Engineer: The target is the small ubiquitin-related modifier from Plectus sambesii: MKCNVIKNLIDQLNKVQISAASQSAPAAAASVATTTIKSGQRSITVKVIDQDGRQIEFQMNYDSKLGRVMTQYAARKGMPVKSLKFSFDGVRVQEEHTPEFFDMEDGDIIEVFHLTEGGCY

The starting antibody Fv is: VH: QVQLQQSGPELVRPGASVKISCKASGYISKADVMNWVKQRPGQGLEWIGWITPDDGETKYNEKFKGKATLTVDKSSSTAFMQLSSLTSEDSAVYFCATRKRYALNYWGQGTTVTVSS VL: DIVMTQAAFSNPVTLGTSASISCRSSKSLSPYYLDRSVYWYLQRPGQSPQLLIYRISKRFSGVPDRFSGSGSGTDFALRISRVEAEDVGVYYCGQSVRGVPTFGTGTKLELK

This is the structural model for those sequences.
Amino acid sequence: MKCNVIKNLIDQLNKVQISAASQSAPAAAASVATTTIKSGQRSITVKVIDQDGRQIEFQMNYDSKLGRVMTQYAARKGMPVKSLKFSFDGVRVQEEHTPEFFDMEDGDIIEVFHLTEGGCY
Amino acid sequence: QVQLQQSGPELVRPGASVKISCKASGYISKADVMNWVKQRPGQGLEWIGWITPDDGETKYNEKFKGKATLTVDKSSSTAFMQLSSLTSEDSAVYFCATRKRYALNYWGQGTTVTVSS
Amino acid sequence: DIVMTQAAFSNPVTLGTSASISCRSSKSLSPYYLDRSVYWYLQRPGQSPQLLIYRISKRFSGVPDRFSGSGSGTDFALRISRVEAEDVGVYYCGQSVRGVPTFGTGTKLELK
Repeated sequence: MKCNVIKNLIDQLNKVQISAASQSAPAAAASVATTTIKSGQRSITVKVIDQDGRQIEFQMNYDSKLGRVMTQYAARKGMPVKSLKFSFDGVRVQEEHTPEFFDMEDGDIIEVFHLTEGGCY
Repeated sequence: QVQLQQSGPELVRPGASVKISCKASGYISKADVMNWVKQRPGQGLEWIGWITPDDGETKYNEKFKGKATLTVDKSSSTAFMQLSSLTSEDSAVYFCATRKRYALNYWGQGTTVTVSS
Repeated sequence: DIVMTQAAFSNPVTLGTSASISCRSSKSLSPYYLDRSVYWYLQRPGQSPQLLIYRISKRFSGVPDRFSGSGSGTDFALRISRVEAEDVGVYYCGQSVRGVPTFGTGTKLELK
């Protein structure tokens, strides 16, 4: 059984897929349509950047869940959100996390990576 | 704001283990990452690893895997580092430091570990 | 691994003049990490390190505005205008790509 060979092939395909999808992504600094509620909630811009340096910006409320960002990012890339790992400052981002949880500043960066799912057989 | 109080100096024998504590006071977010840094006399800073206080996720410098073990006690807001199989190369000052937004923003006072026979 | 390189000593400076401390990374830190990865610490004699600058050029809380950071790619600098006696110590640059911090070797700032 050659698990390492299959894993390496999957990793190569994922890298190619991310690059191709990023080339077709909108150039606009699209934001999450999580509107700032007129309650005076703090708004923040969060950047999601992949391994190739391609980024999408999201504007959101400081206390809103990052799960919405993760889902919208995955949708724009044409990928299942479960195939992606999101990380802030090396710590995995979970769907229930918020910019407030991480004490983020405007323009802070979330990195996104492909998860490698390799079954041996 | 955030203050990190480390345990006192340790004098230990080769082959023993030591456990250093780092107690946090003031505001500490669940997202704050507790880092540990080694500094031998007259030398620079060497990162050992970090631990998240919320769920205990860790990451280690490969050089310290098997040497250092990081844990947290959330109820007392205290992080710990155990150093095992001590040698003279482990004699150093050890710092805890919080990391937020890529930077080690608050540092403990340091704990001197001296390994002597 | 990203290696951060510093000269061990700065040129000695006179009080009230400016100083510059250089730091070079072994890999470009440009577009992926420019805003989050480079920082500067001061360690005064007998003290713990203290954060001065993060994200290349942002001053940490309470840091005087005579400290400034700059740089891009592989070359970074800390500039100190109007050096004071309390600025004596060792300056470390560092970076934290993907949550893995590395430190420069340190540059000692000395007064004439």

Analyst: All structures and changes in binding discussed here are predicted, not measured.

Engineer: Take L:Y54K, numbering each chain sequentially, with H: for heavy, L: for light and no prefix for the target. Is this variant a stronger binder than the starting design?

Analyst: Yes, it is predicted to be stronger and becomes the reference. The framework tyrosine lies against E105 and hydrogen-bonds to it. The lysine finds no lasting partner, but L:R36 gains a salt bridge to D108. Extra positive charge may suit this acidic patch even without direct pairing.

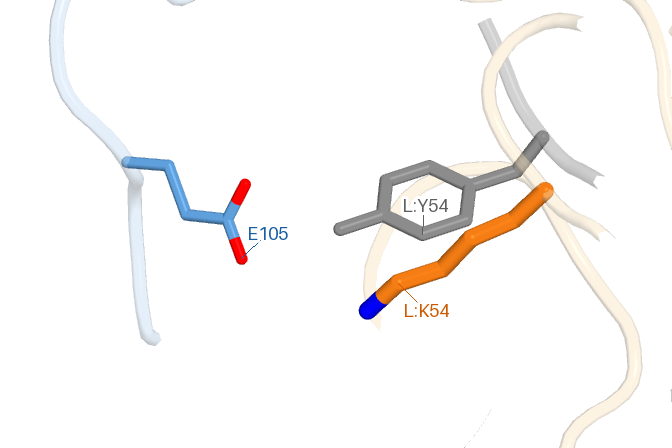
L:Y54K near E105, with the old side chain gray, the new one orange and target residues blue. Dashes in these pictures mark polar contacts in a single prediction; the description keeps to bonds found in a majority of the models.

Engineer: Say whether H:Y102R with L:Y32K raises binding.

Analyst: It doesn't; predicted binding falls sharply. In the reference, H:Y102 in CDR-H3 rests against F88 and D89, its backbone hydrogen-bonded to D89, while L:Y32 in CDR-L1 covers I49. The variant cannot be placed reliably. Charged side chains may be poor substitutes for rings on those hydrophobic residues, though either mutation could be responsible.

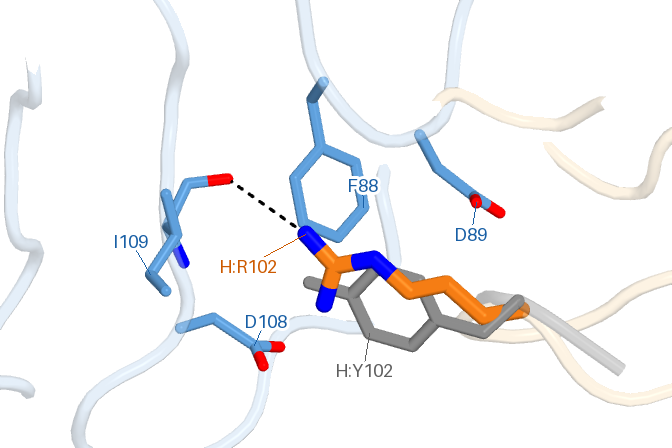
H:Y102R with F88, D89, D108 and I109.

Engineer: Consider H:A31S with L:G99F. Does the pair raise, lower or preserve binding?

Analyst: It lowers predicted binding greatly, leaving the binding mode uncertain. H:A31 in CDR-H1 sits against F101, and L:G99 in CDR-L3 grazes D89 and G90. Both mutations add bulk where space may be tight, but their effects can't be separated.

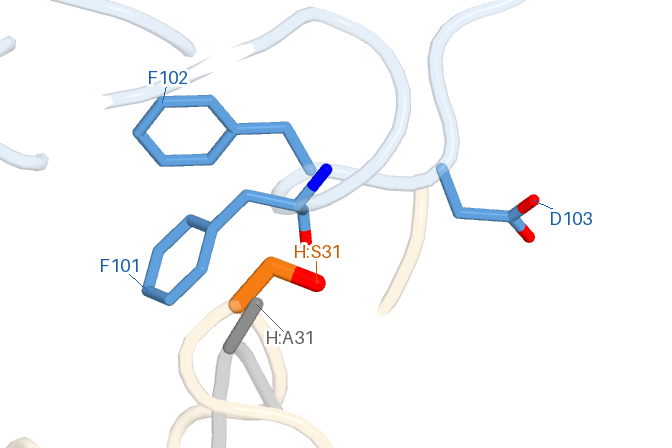
H:A31S overlaid on the reference pose, beside F101, F102 and D103.

Engineer: Is the variant with H:K30L and H:Y102P stronger than the reference?

Analyst: No, it is predicted to be far weaker, with no dependable arrangement on the target. H:K30 in CDR-H1 normally leans on F101. Proline at H:102 removes the ring that meets F88 and has no backbone NH to donate a hydrogen bond. That could be costly, but the leucine may contribute too.

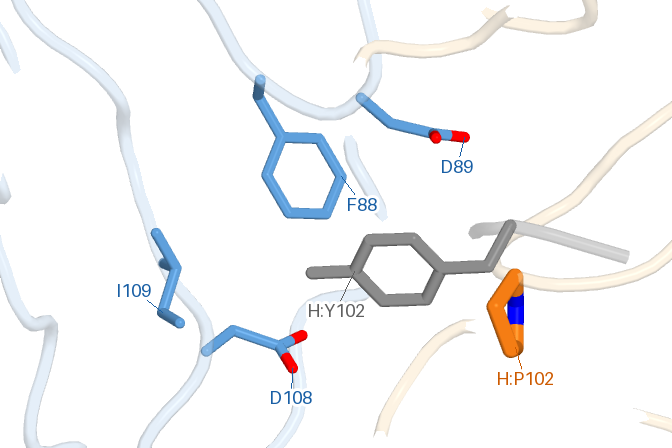
H:Y102P overlaid on the reference pose, beside F88, D89, D108 and I109.

Engineer: Say whether H:Y102Q alone raises binding.

Analyst: It doesn't; it lowers predicted binding. Glutamine still touches D89 and hydrogen-bonds to it, but the F88 contact and the backbone hydrogen bond disappear. The binder shifts, and L:R55 gains a salt bridge to D108. The new polar contacts apparently cannot replace an aromatic ring against F88.

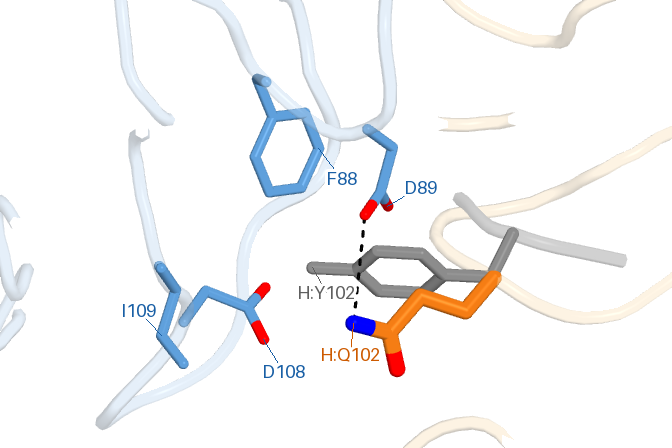
H:Y102Q with F88, D89, D108 and I109.

Engineer: Consider H:R101G. Does it raise, lower or preserve binding?

Analyst: It lowers predicted binding steeply. This CDR-H3 arginine lies along F88, D103 and E105, hydrogen-bonds to the backbone of D103, and forms salt bridges with E105 and D108. Glycine has no side chain to do any of that, and no convincing complex emerges. The arginine looks like an anchor in the acidic patch.

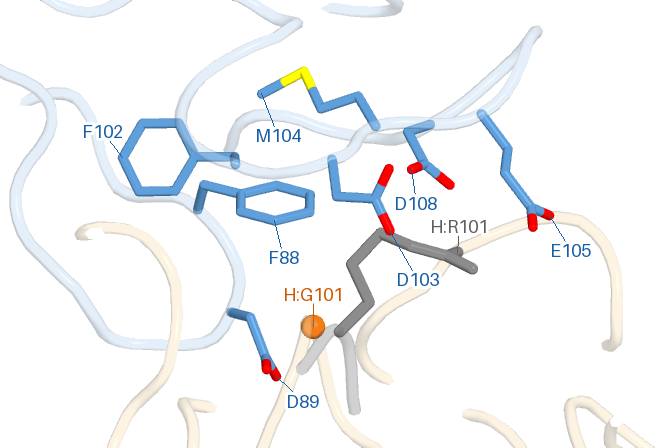
H:R101G overlaid on the reference pose, with target residues including F88, D103, E105 and D108.

Engineer: Is the H:K30Y variant a stronger binder than the reference?

Analyst: No, it is predicted to be weaker. Tyrosine rests against F101 just as lysine does, so the contacts don't explain the loss. Placing an aromatic ring beside another is no guarantee of a gain.

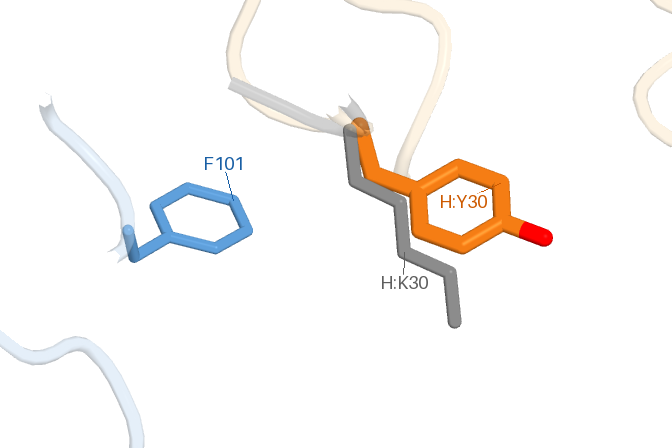
H:K30Y beside F101, with the old binder overlaid on the new pose.

Engineer: Say whether L:R55Q raises binding.

Analyst: It doesn't; predicted binding is about flat, so the reference stays. The CDR-L2 arginine forms a salt bridge with E105, which glutamine only brushes. That bridge seems dispensable, perhaps because H:R101 also pairs with E105 in the reference.

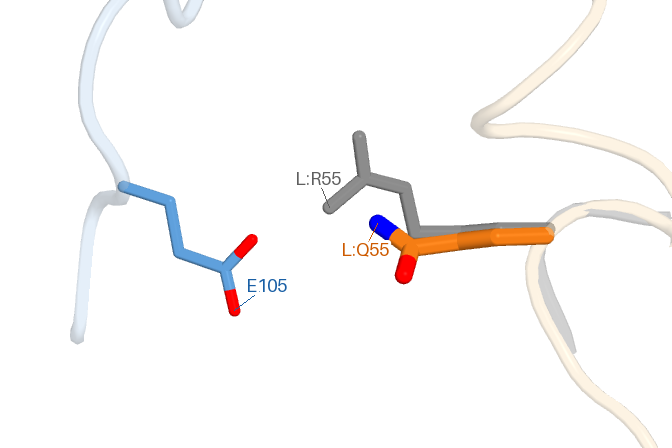
L:R55Q beside E105, with the old binder overlaid on the new pose.

Engineer: Consider H:K100R with L:R36S. Does the pair raise, lower or preserve binding?

Analyst: It lowers predicted binding. Either side chain at H:100 in CDR-H3 touches D103. In CDR-L1, L:R36 lies against D108, forms a salt bridge with it and hydrogen-bonds to the backbone of G107, whereas serine just skims I109. H:W50 and H:T52 also lose their contacts with G90 and V91, although L:Y33 now reaches I109 and L:R55 pairs with D108. Losing the long arginine is a plausible cause, but this trial doesn't isolate it.

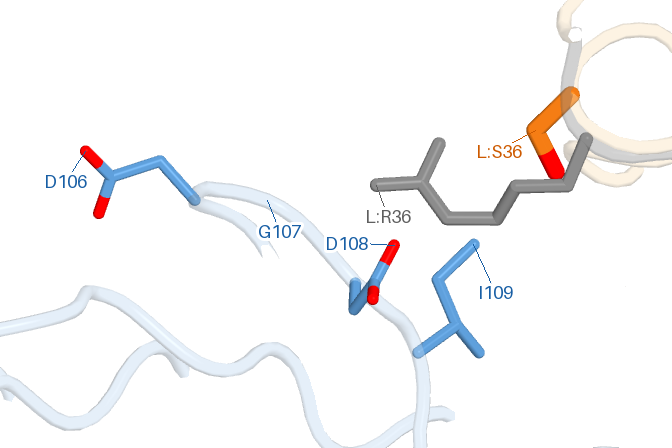
L:R36S with D106, G107, D108 and I109.

Engineer: Is the L:G99N variant stronger than the reference?

Analyst: No, it is predicted to be much weaker and has no well-defined placement. Glycine makes only glancing contact with D89 and G90, yet both variants that replace it fare badly. There may be no room for a side chain, or the loop may need a backbone shape that glycine adopts easily.

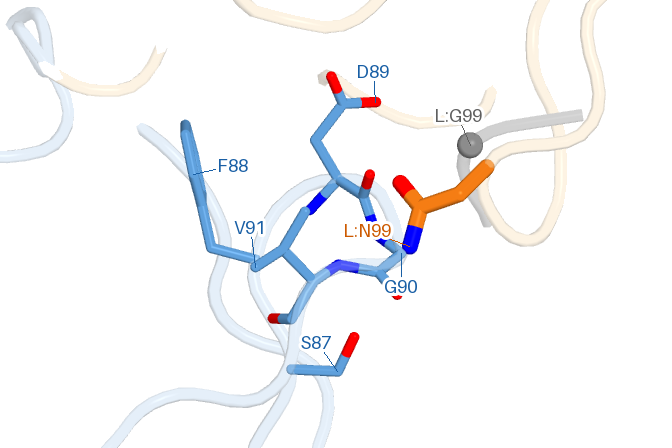
L:G99N overlaid on the reference pose, beside the target stretch from S87 to V91.

Engineer: Say whether H:A31Q with L:S96R raises binding.

Analyst: It doesn't; predicted binding drops a long way, and the complex is too uncertain to read new contacts from. A longer side chain replaces the alanine against F101, and another replaces the CDR-L3 serine at the edge of D89. Crowding at either site is possible.

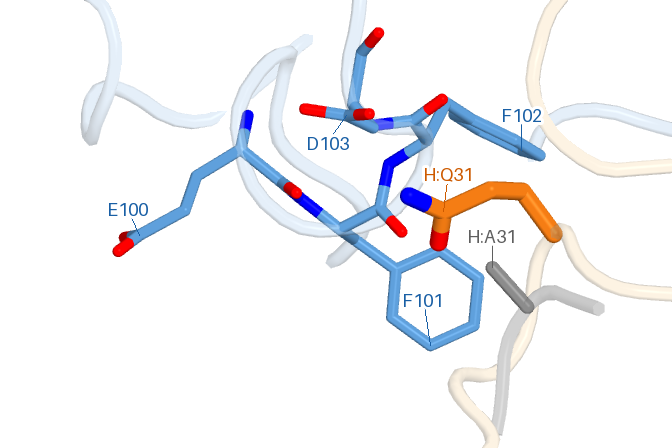
H:A31Q overlaid on the reference pose, beside E100, F101, F102 and D103.

Engineer: Consider L:Y32V with L:S96R. Does the pair raise, lower or preserve binding?

Analyst: It lowers predicted binding markedly. Valine keeps the contact with I49, L:R96 forms a salt bridge with D89, and H:K100 gains one with D103, so the contacts alone don't account for the drop. Valine may cover too little surface, or arginine may fit poorly despite its partner. Both trials containing L:S96R fare badly, but neither tests it alone.

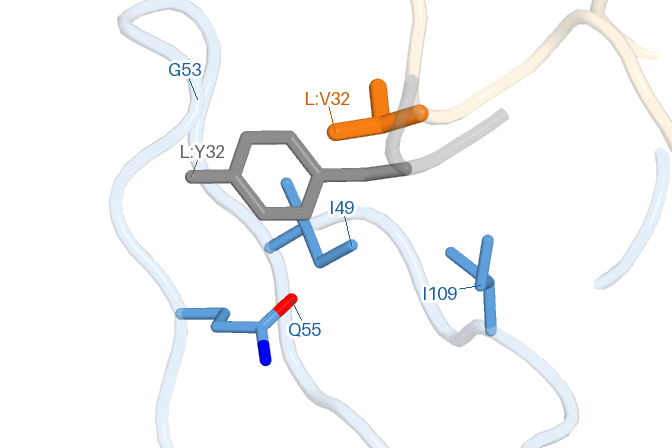
L:Y32V with I49, G53, Q55 and I109.

Engineer: Is the variant with L:S30P and L:Y32W stronger than the reference?

Analyst: Yes, it is predicted to be stronger, and this pair carries forward into the new reference. Where tyrosine touches I49, tryptophan spreads across I49, G53 and I109. Neither serine nor proline at L:30 keeps a contact with the target. The larger ring may bury more hydrophobic surface and proline may stiffen CDR-L1, so the credit belongs to the pair.

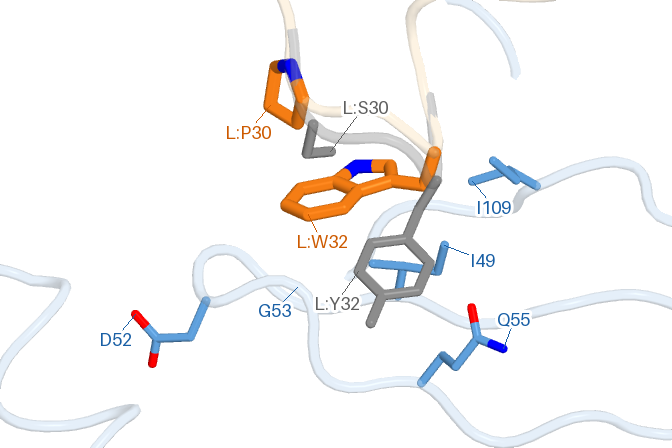
L:Y32W and L:S30P with I49, D52, G53, Q55 and I109.

Engineer: Say whether H:A31G raises binding.

Analyst: It does in the prediction, and it joins the reference. Alanine now sits against F101 and F102. With glycine, the binder shifts and a backbone-to-backbone hydrogen bond forms with F101. H:S29 also hydrogen-bonds to that residue's backbone, H:D54 comes against F101, and H:R101 trades its D108 salt bridge for one with D103. Removing the methyl probably lets the loop settle closer, consistent with the poor showing of the pairs containing serine or glutamine here.

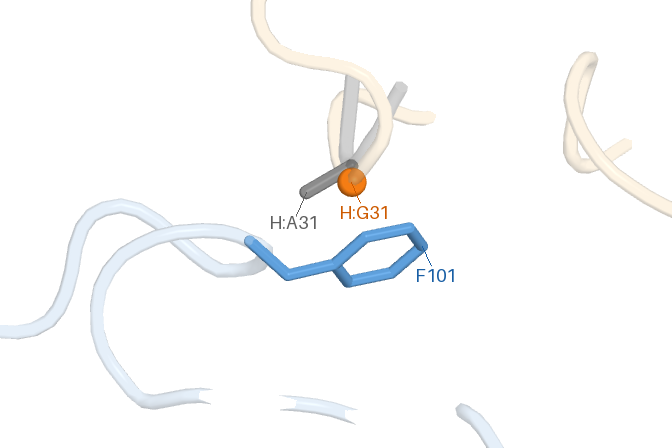
H:A31G beside F101, with the old binder overlaid on the new pose.

Engineer: Consider H:K30P. Does it raise, lower or preserve binding?

Analyst: It roughly preserves predicted binding and is not kept. Proline touches F101 as lysine does. The H:S29 hydrogen bond is lost, along with the contacts of H:K100 with D103 and H:Y102 with F88, and it is unclear why that costs so little. The charge at H:30 seems inessential.

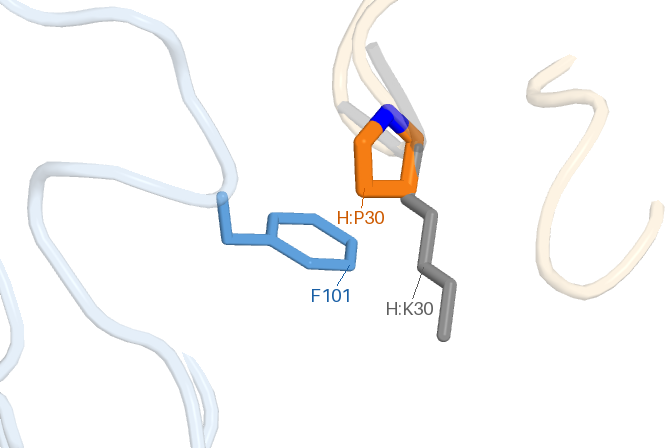
H:K30P beside F101.

Engineer: Which design comes out best overall?

Analyst: The one carrying L:Y54K, L:S30P, L:Y32W and H:A31G. It is predicted to bind far better than the start, with moderate confidence in the modelled interface. Its sequence is: VH: QVQLQQSGPELVRPGASVKISCKASGYISKGDVMNWVKQRPGQGLEWIGWITPDDGETKYNEKFKGKATLTVDKSSSTAFMQLSSLTSEDSAVYFCATRKRYALNYWGQGTTVTVSS VL: DIVMTQAAFSNPVTLGTSASISCRSSKSLPPWYLDRSVYWYLQRPGQSPQLLIKRISKRFSGVPDRFSGSGSGTDFALRISRVEAEDVGVYYCGQSVRGVPTFGTGTKLELK

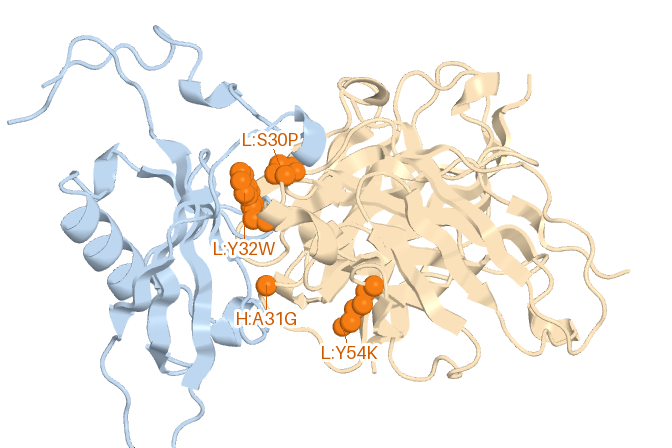
The final complex, with the target pale blue, the binder pale orange and side chains that differ from the start as orange spheres.

Engineer: What does this target want from a binder?

Analyst: The predictions favor positive charge at its acidic patches, especially H:R101 reaching D103 and E105. H:R99 pairs with D89, H:K100 with D103 and L:R98 with E111, though none is tested alone. Lysine is preferred to tyrosine at L:54, while the L:R55 charge appears optional.

They also favor aromatic rings at two sites: H:Y102 against F88 and D89, and tryptophan at L:32, introduced together with L:P30, over I49 and G53. Glycine suits H:31, where the backbone meets F101, and L:99, beside D89 and G90.

The changes to avoid are enlarging those glycines, stripping H:R101 of its side chain, replacing the H:102 ring and putting tyrosine at H:30. Shortening L:R36 or L:32 and adding arginine at L:96 are suspect, though seen only in pairs. On this surface, an extra salt bridge does not by itself mean better predicted binding.